Biochemist: The target is antibiotic biosynthesis monooxygenase from Hyphomicrobiales: MTQTPTKITAILTAHLGKAAELRTLLVGMAPLCRAEPGNLRWDVWRDRTHGERYVLDELYKDAAAVEAHRMTSHYQSYLAKIPELAERTAWILEAVEVV

The starting nanobody, numbered sequentially along its chain, is: EVQLQASGGGLVQAGGSLRLSCAASGRDLDIYLIAWFRQAPGKEREFVTAIILWFDLTSYTDSVKGRFTISRDNAKNTVYLEMNSLKPEDTAVYYCATLPTGRRRVNVGRLPFDYWGQGTQVTVSS

Predicted structure:
Amino acid sequence: MTQTPTKITAILTAHLGKAAELRTLLVGMAPLCRAEPGNLRWDVWRDRTHGERYVLDELYKDAAAVEAHRMTSHYQSYLAKIPELAERTAWILEAVEVV
Amino acid sequence: EVQLQASGGGLVQAGGSLRLSCAASGRDLDIYLIAWFRQAPGKEREFVTAIILWFDLTSYTDSVKGRFTISRDNAKNTVYLEMNSLKPEDTAVYYCATLPTGRRRVNVGRLPFDYWGQGTQVTVSS
């Protein structure tokens, strides 16, 4: 069975005064997401010139792993908390040229 | 500087219950996540459960869902693991670990917890 990895990129821009709380949530989510069997990467990056903007770099072994991630209680709780903290945009991506 | 102490282990019969405690101490303590791991003889340390303290956000590995509950006591800076319906396969040394706030991290490991306490032995007999 050939696995087709699925990438998620998310951009989160903290609301005024919420950047520290957003950072705390994202850093806390990382180990929870990395413990999911189908997760290959869940990293938190911050814009070097806009300290209120964070980028999530997520990789999953296949689309089923993404579906499983979205059903976890930690993902559901995180998604419910985000509107208070940040504007969030996310994309589910397929490889075009990836090594 | 953070110090963690796991306690509350012991010997129980299958189907029994235990409550483990993870007490955090240290000057200028700023802890935002506490996790439980376990290591059975001859096996790698595995994730069991965690809580993000500011949000009371919990996660459990599948094998313990519905049987184990993580909770906290803010007044004591302590996290609890209630273990019910214990099985012989739950036998392990249980460890707690944390990720303090305010640190920038570039980790090459999958589960990059920095601060570990001594473990507490849980033995479940059939």

Structural biologist: Every structure and binding outcome here is computed rather than measured.

Biochemist: What does threonine in place of the binder's Ser59 do?

Structural biologist: This CDR2 serine touches the target's Leu32 and hydrogen-bonds to its His74. Predicted affinity decreases. The mutant has no reliable pose, perhaps because the added methyl crowds a tight spot.

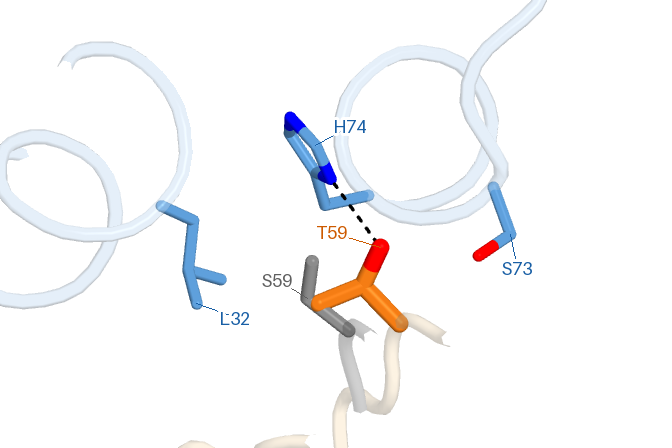
Threonine (orange) in place of Ser59 (gray), with target Leu32, Ser73 and His74 (blue). In every panel, a dashed line is a polar contact in that particular model; the text goes by what most predictions agree on, which may be fewer bonds.

Biochemist: And alanine in place of Leu111, in CDR3?

Structural biologist: The leucine rests against target Arg34 and Ala35. Computed binding holds steady. Alanine makes no lasting contact, so that packing seems dispensable. The template remains the starting sequence.

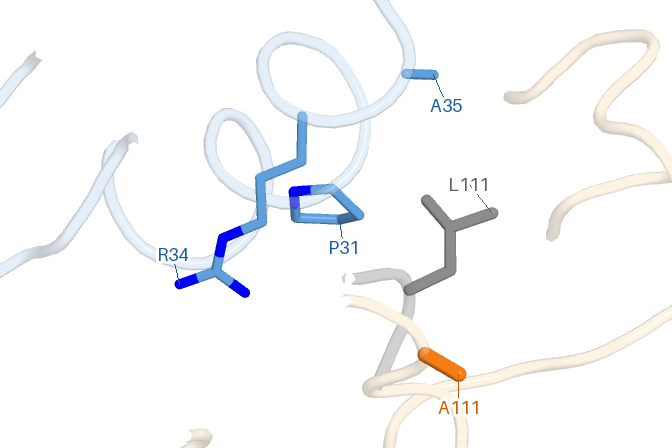
Alanine in place of Leu111, with target Pro31, Arg34 and Ala35.

Biochemist: What about methionine in place of Leu57, in CDR2?

Structural biologist: Leu57 nestles among the target's helical residues Met29, His74, Ser77 and Tyr78. Predicted affinity is about the same, so leucine stays. Methionine reaches target Leu25, Ser77 and Tyr78, suggesting that a flexible hydrophobic chain can adapt here.

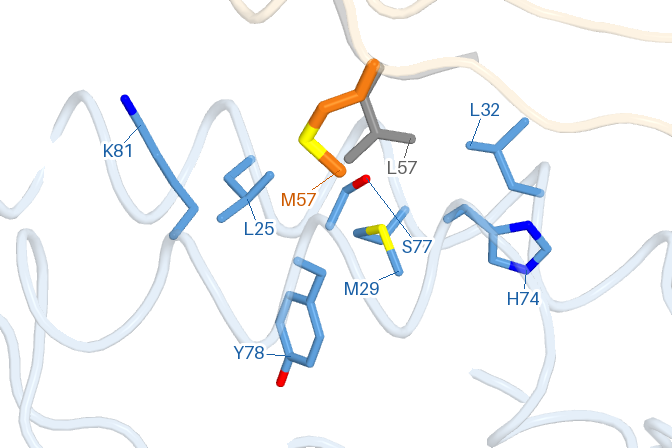
Methionine in place of Leu57, with target Leu25, Ser77 and Tyr78.

Biochemist: Glycine in place of Leu57, with tyrosine in place of Arg104?

Structural biologist: Leu57 fills that helical patch, while Arg104 in CDR3 lies near the target's similarly charged Arg46. The modelled interface deteriorates, and no dependable pose emerges. Lost leucine packing may outweigh any relief of repulsion, but neither swap is isolated.

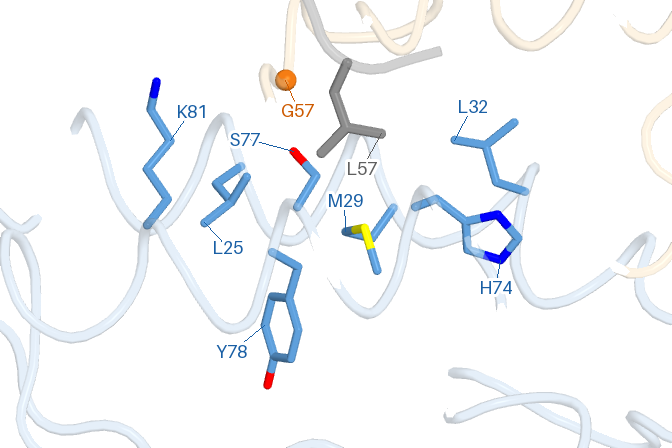
Glycine in place of Leu57, with target Met29, His74 and Tyr78.

Biochemist: How about tryptophan in place of Tyr32 and tyrosine in place of Arg103?

Structural biologist: Tyr32 in CDR1 lies against target Thr24 and Gly28; Arg103 in CDR3 has no regular partner. This mutant is predicted to bind more weakly. Its placement is uncertain, and although tryptophan may be too bulky, either swap could be responsible.

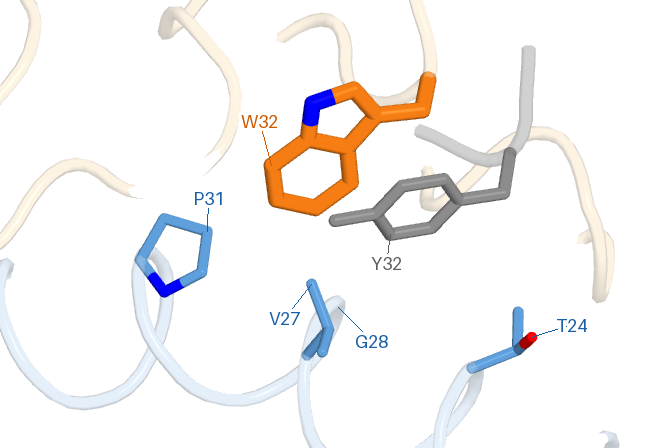
Tryptophan in place of Tyr32, with target Thr24 and Gly28.

Biochemist: Serine in place of Leu33, plus tryptophan in place of Phe55?

Structural biologist: Leu33 in CDR1 covers target Gly28, and Phe55 in CDR2 meets target Glu21, Leu25 and Lys81. Computed binding goes down, with no clear docking position. Either lost hydrophobic cover or an oversized ring could account for it.

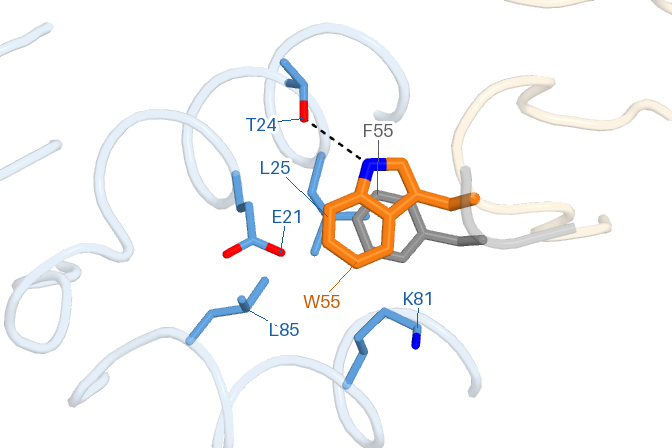
Tryptophan in place of Phe55, with target Glu21, Leu25 and Lys81.

Biochemist: What happens with valine in place of Thr58 and proline in place of Phe113?

Structural biologist: Thr58 in CDR2 grazes target Ser73 and His74; Phe113 in CDR3 leans on target Pro31. Predicted affinity hardly changes, and the template stands. The binder shifts: valine only skims the surface, proline has no stable contact, and binder Arg110 loses two backbone partners. The contacts don't explain why this is tolerated.

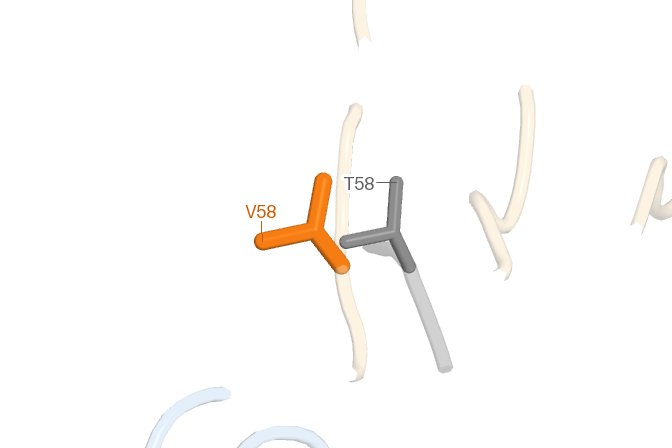
Valine in place of Thr58, with no target residue near enough to draw.

Biochemist: And glutamine in place of Gly102?

Structural biologist: This CDR3 glycine has no consistent target contact. Computed binding stays level, so the swap isn't kept. Glutamine finds no steady partner either, which probably explains it.

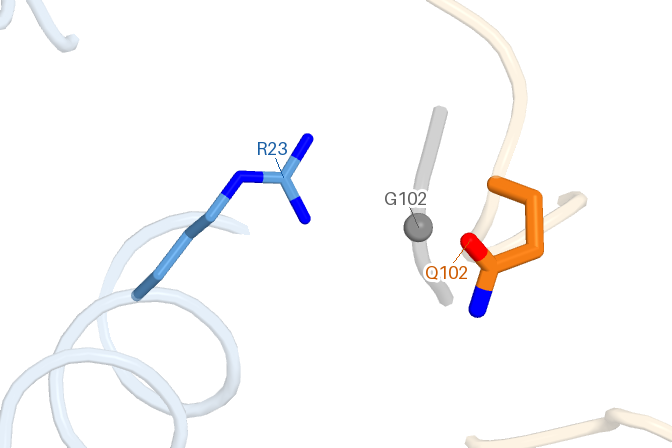
Glutamine in place of Gly102, with target Arg23.

Biochemist: Glutamate in place of Tyr32, together with glutamine in place of Arg110?

Structural biologist: Tyr32 touches target Thr24 and Gly28. Arg110 in CDR3 hydrogen-bonds to the target backbone at Arg34, Asn39 and Leu40, and to the Asn39 side chain. Predicted affinity decreases, leaving the pose unresolved. The shorter, neutral glutamine probably cannot reproduce that network, though the glutamate may also contribute.

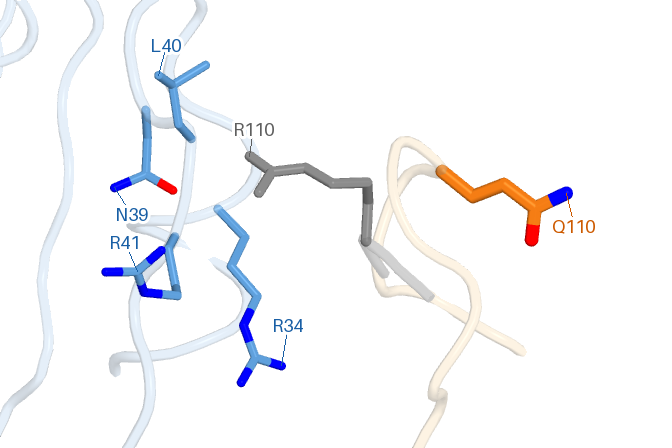
Glutamine in place of Arg110, with target Arg34, Asn39 and Leu40.

Biochemist: What about arginine in place of Ser59?

Structural biologist: The serine sits against target Leu32 and His74, bonding to the histidine. The modelled interface deteriorates. No trustworthy pose results; taken with threonine, this suggests there is little room beyond a serine.

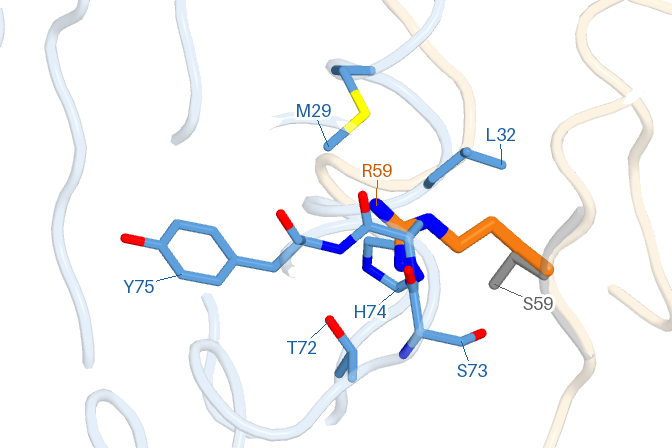
Arginine in place of Ser59, overlaid on the template's pose, with target Leu32 and His74.

Biochemist: Aspartate in place of Pro100?

Structural biologist: Pro100 in CDR3 makes no persistent contact with the target. Computed binding goes up sharply, and this mutant becomes the template. Aspartate makes none either, but binder Thr101 gains a backbone hydrogen bond to target Arg23 and packing against Val27, while binder Phe55 reaches target Leu85. The binder's Leu99 and Leu111 let go of target Pro31 and Ala35, respectively. Removing proline's constraint may let the loop settle differently.

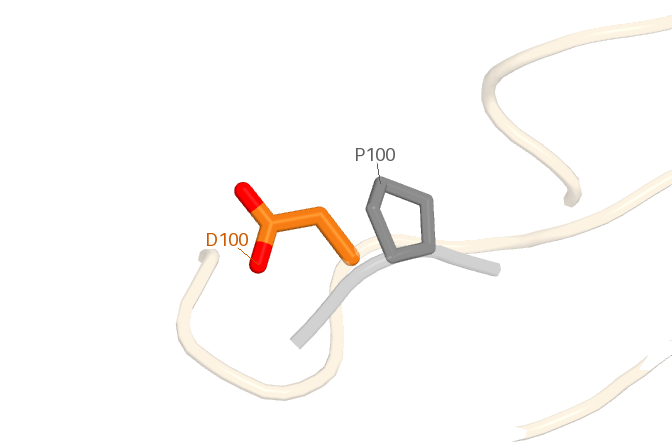
Aspartate in place of Pro100, with no target residue close enough to show.

Biochemist: On that template, what does aspartate in place of Leu57 do?

Structural biologist: The leucine now touches target Met29, His74, Ser77, Tyr78 and Lys81. The mutant is predicted to bind far more weakly. It lacks a convincing pose, probably because burying a short, charged side chain in this largely hydrophobic patch is costly.

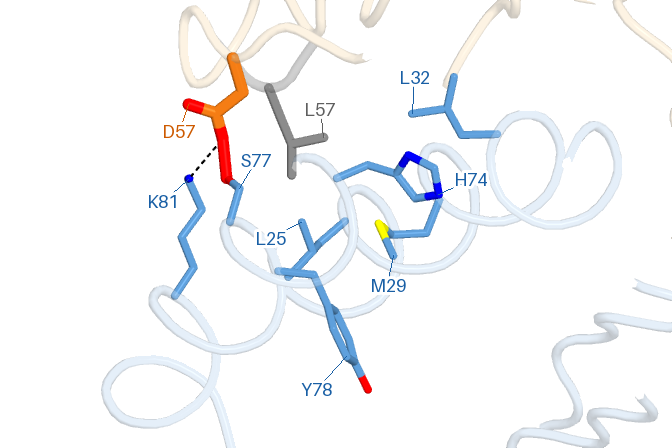
Aspartate in place of Leu57, with target Met29, Tyr78 and Lys81.

Biochemist: And tryptophan in place of Leu33?

Structural biologist: Leu33 lies over target Gly28. Predicted affinity decreases. Yet tryptophan touches target Gly28 and Pro31 and hydrogen-bonds to the Gly28 backbone, so the contacts alone don't account for the loss.

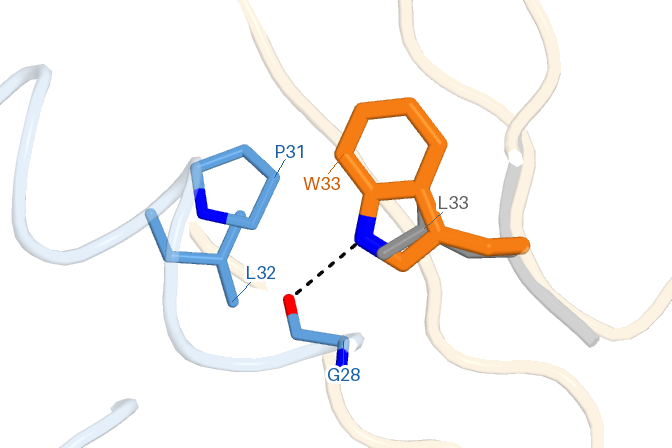
Tryptophan in place of Leu33, with target Gly28, Pro31 and Leu32.

Biochemist: How does tryptophan in place of Phe113 fare?

Structural biologist: The phenyl ring rests on target Pro31. Computed binding goes down steeply. Tryptophan keeps that contact, but binder Leu33 moves from target Gly28 to Pro31, binder Tyr32 leaves target Thr24, and binder Thr101 loses its bond to target Arg23. The larger ring seems to displace neighbouring loops.

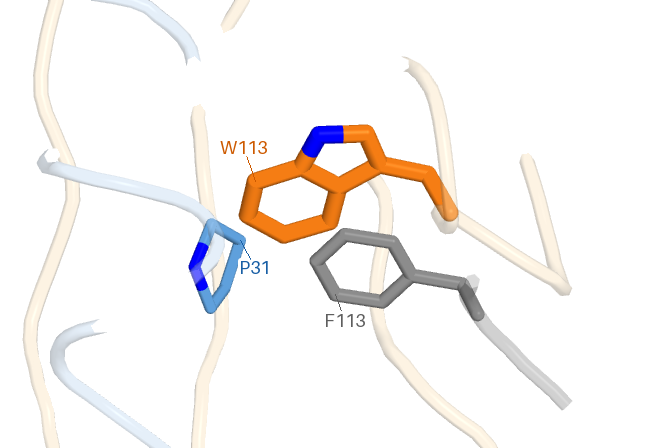
Tryptophan in place of Phe113, with target Pro31.

Biochemist: Valine in place of Tyr32?

Structural biologist: In this template, the tyrosine touches just Thr24 on the target. The modelled interface improves, and valine is carried forward. It meets both Thr24 and Val27, although binder Thr101 leaves target Val27 and binder Gly102 loses a backbone bond to target Arg23. A compact hydrophobic group may fit this helix better, consistent with the earlier mutants containing tryptophan or glutamate here.

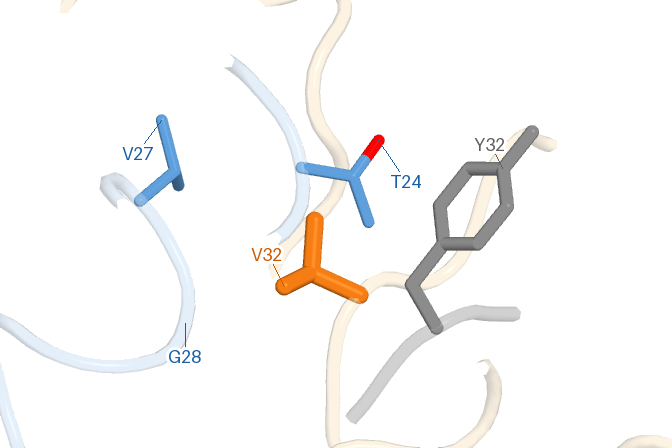
Valine in place of Tyr32, with target Thr24, Val27 and Gly28.

Biochemist: What about leucine in place of Thr101, with isoleucine in place of Leu111?

Structural biologist: In CDR3, the Thr101 backbone bonds to target Arg23, and Leu111 now touches target Pro31. This mutant is predicted to bind more tightly, so both swaps join the template. Leu101 lies against target Arg23 and Val27, while Ile111 has no stable contact. The new nonpolar packing is a plausible cause, but the two swaps' effects can't be separated.

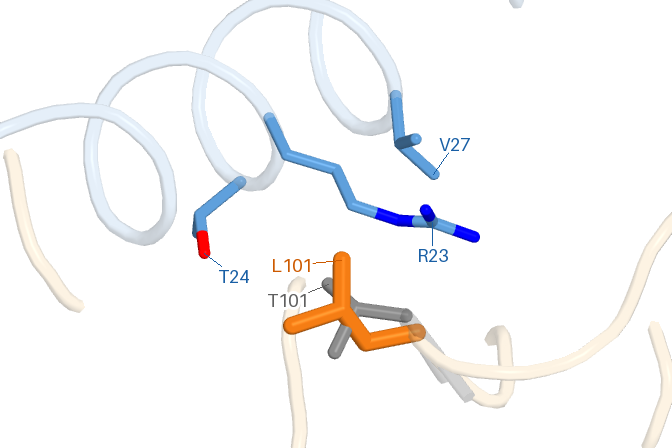
Leucine in place of Thr101, with target Arg23, Thr24 and Val27.

Biochemist: And tyrosine in place of Leu57?

Structural biologist: Leucine still contacts target Met29, His74, Ser77, Tyr78 and Lys81. The modelled interface deteriorates badly. Tyrosine touches only target Leu25 and Ser77, and binder Phe55 loses target Leu85. The long, rigid ring probably doesn't fit.

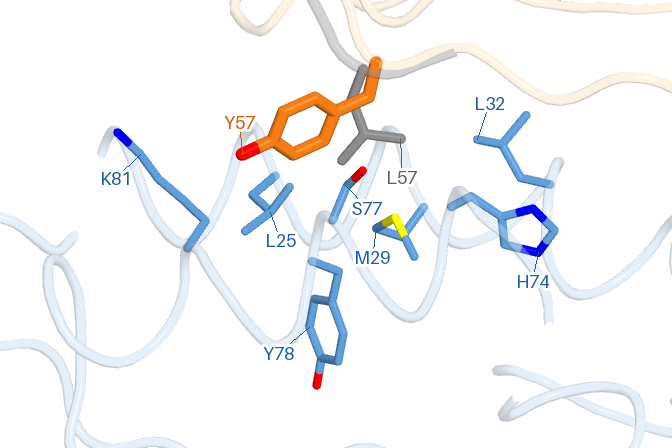
Tyrosine in place of Leu57, with target Leu25, Met29 and Ser77.

Biochemist: Isoleucine in place of Leu57?

Structural biologist: The leucine occupies that same helical patch. Predicted affinity is essentially unchanged, and the template keeps leucine. Isoleucine retains those target partners except Tyr78, while binder Phe47 loses target Leu32 and binder Trp54 its bond to target Glu21. Similar size and hydrophobicity apparently suffice.

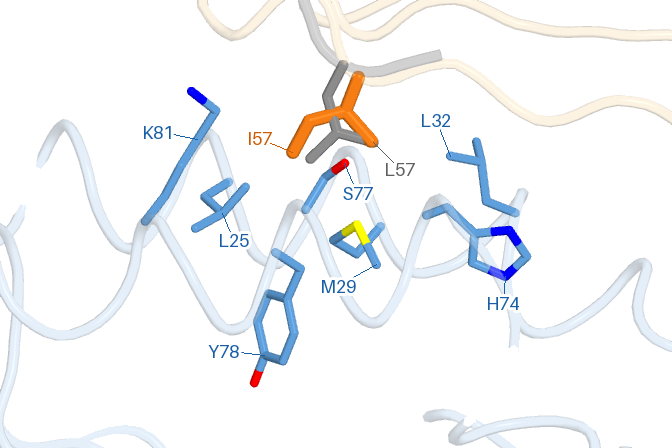
Isoleucine in place of Leu57, with target Met29, His74, Ser77 and Lys81.

Biochemist: Which design comes out best overall?

Structural biologist: The one carrying Val32, Asp100, Leu101 and Ile111, predicted to bind far more tightly than the start, with a confidently modelled interface: EVQLQASGGGLVQAGGSLRLSCAASGRDLDIVLIAWFRQAPGKEREFVTAIILWFDLTSYTDSVKGRFTISRDNAKNTVYLEMNSLKPEDTAVYYCATLDLGRRRVNVGRIPFDYWGQGTQVTVSS

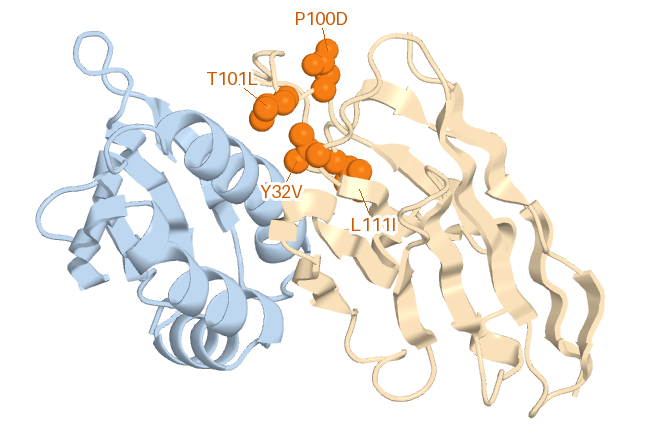
The final complex, with the target pale blue, the binder pale orange and the changed side chains as orange spheres.

Biochemist: So what does this target want from a binder?

Structural biologist: The predictions favor hydrophobic packing against its helices. From CDR2, Ile52 covers target Gly28, Met29 and Leu32; Trp54 bonds to target Glu21; and Phe55 reaches target Leu25, Lys81 and Leu85. Binder position 57 suits leucine, isoleucine or methionine, and 59 a small serine bonding to target His74. Framework Phe47 meets target Leu32 and Ala35, while binder Leu33, Leu99 and Phe113 gather around target Pro31. The binder's Arg110 supplies a polar anchor on the target backbone.

They also favor compact valine at binder position 32, aspartate over proline at 100, and leucine at 101 paired with isoleucine at 111. They argue against aspartate or tyrosine at 57, larger residues at 59, and tryptophan at 33 or 113.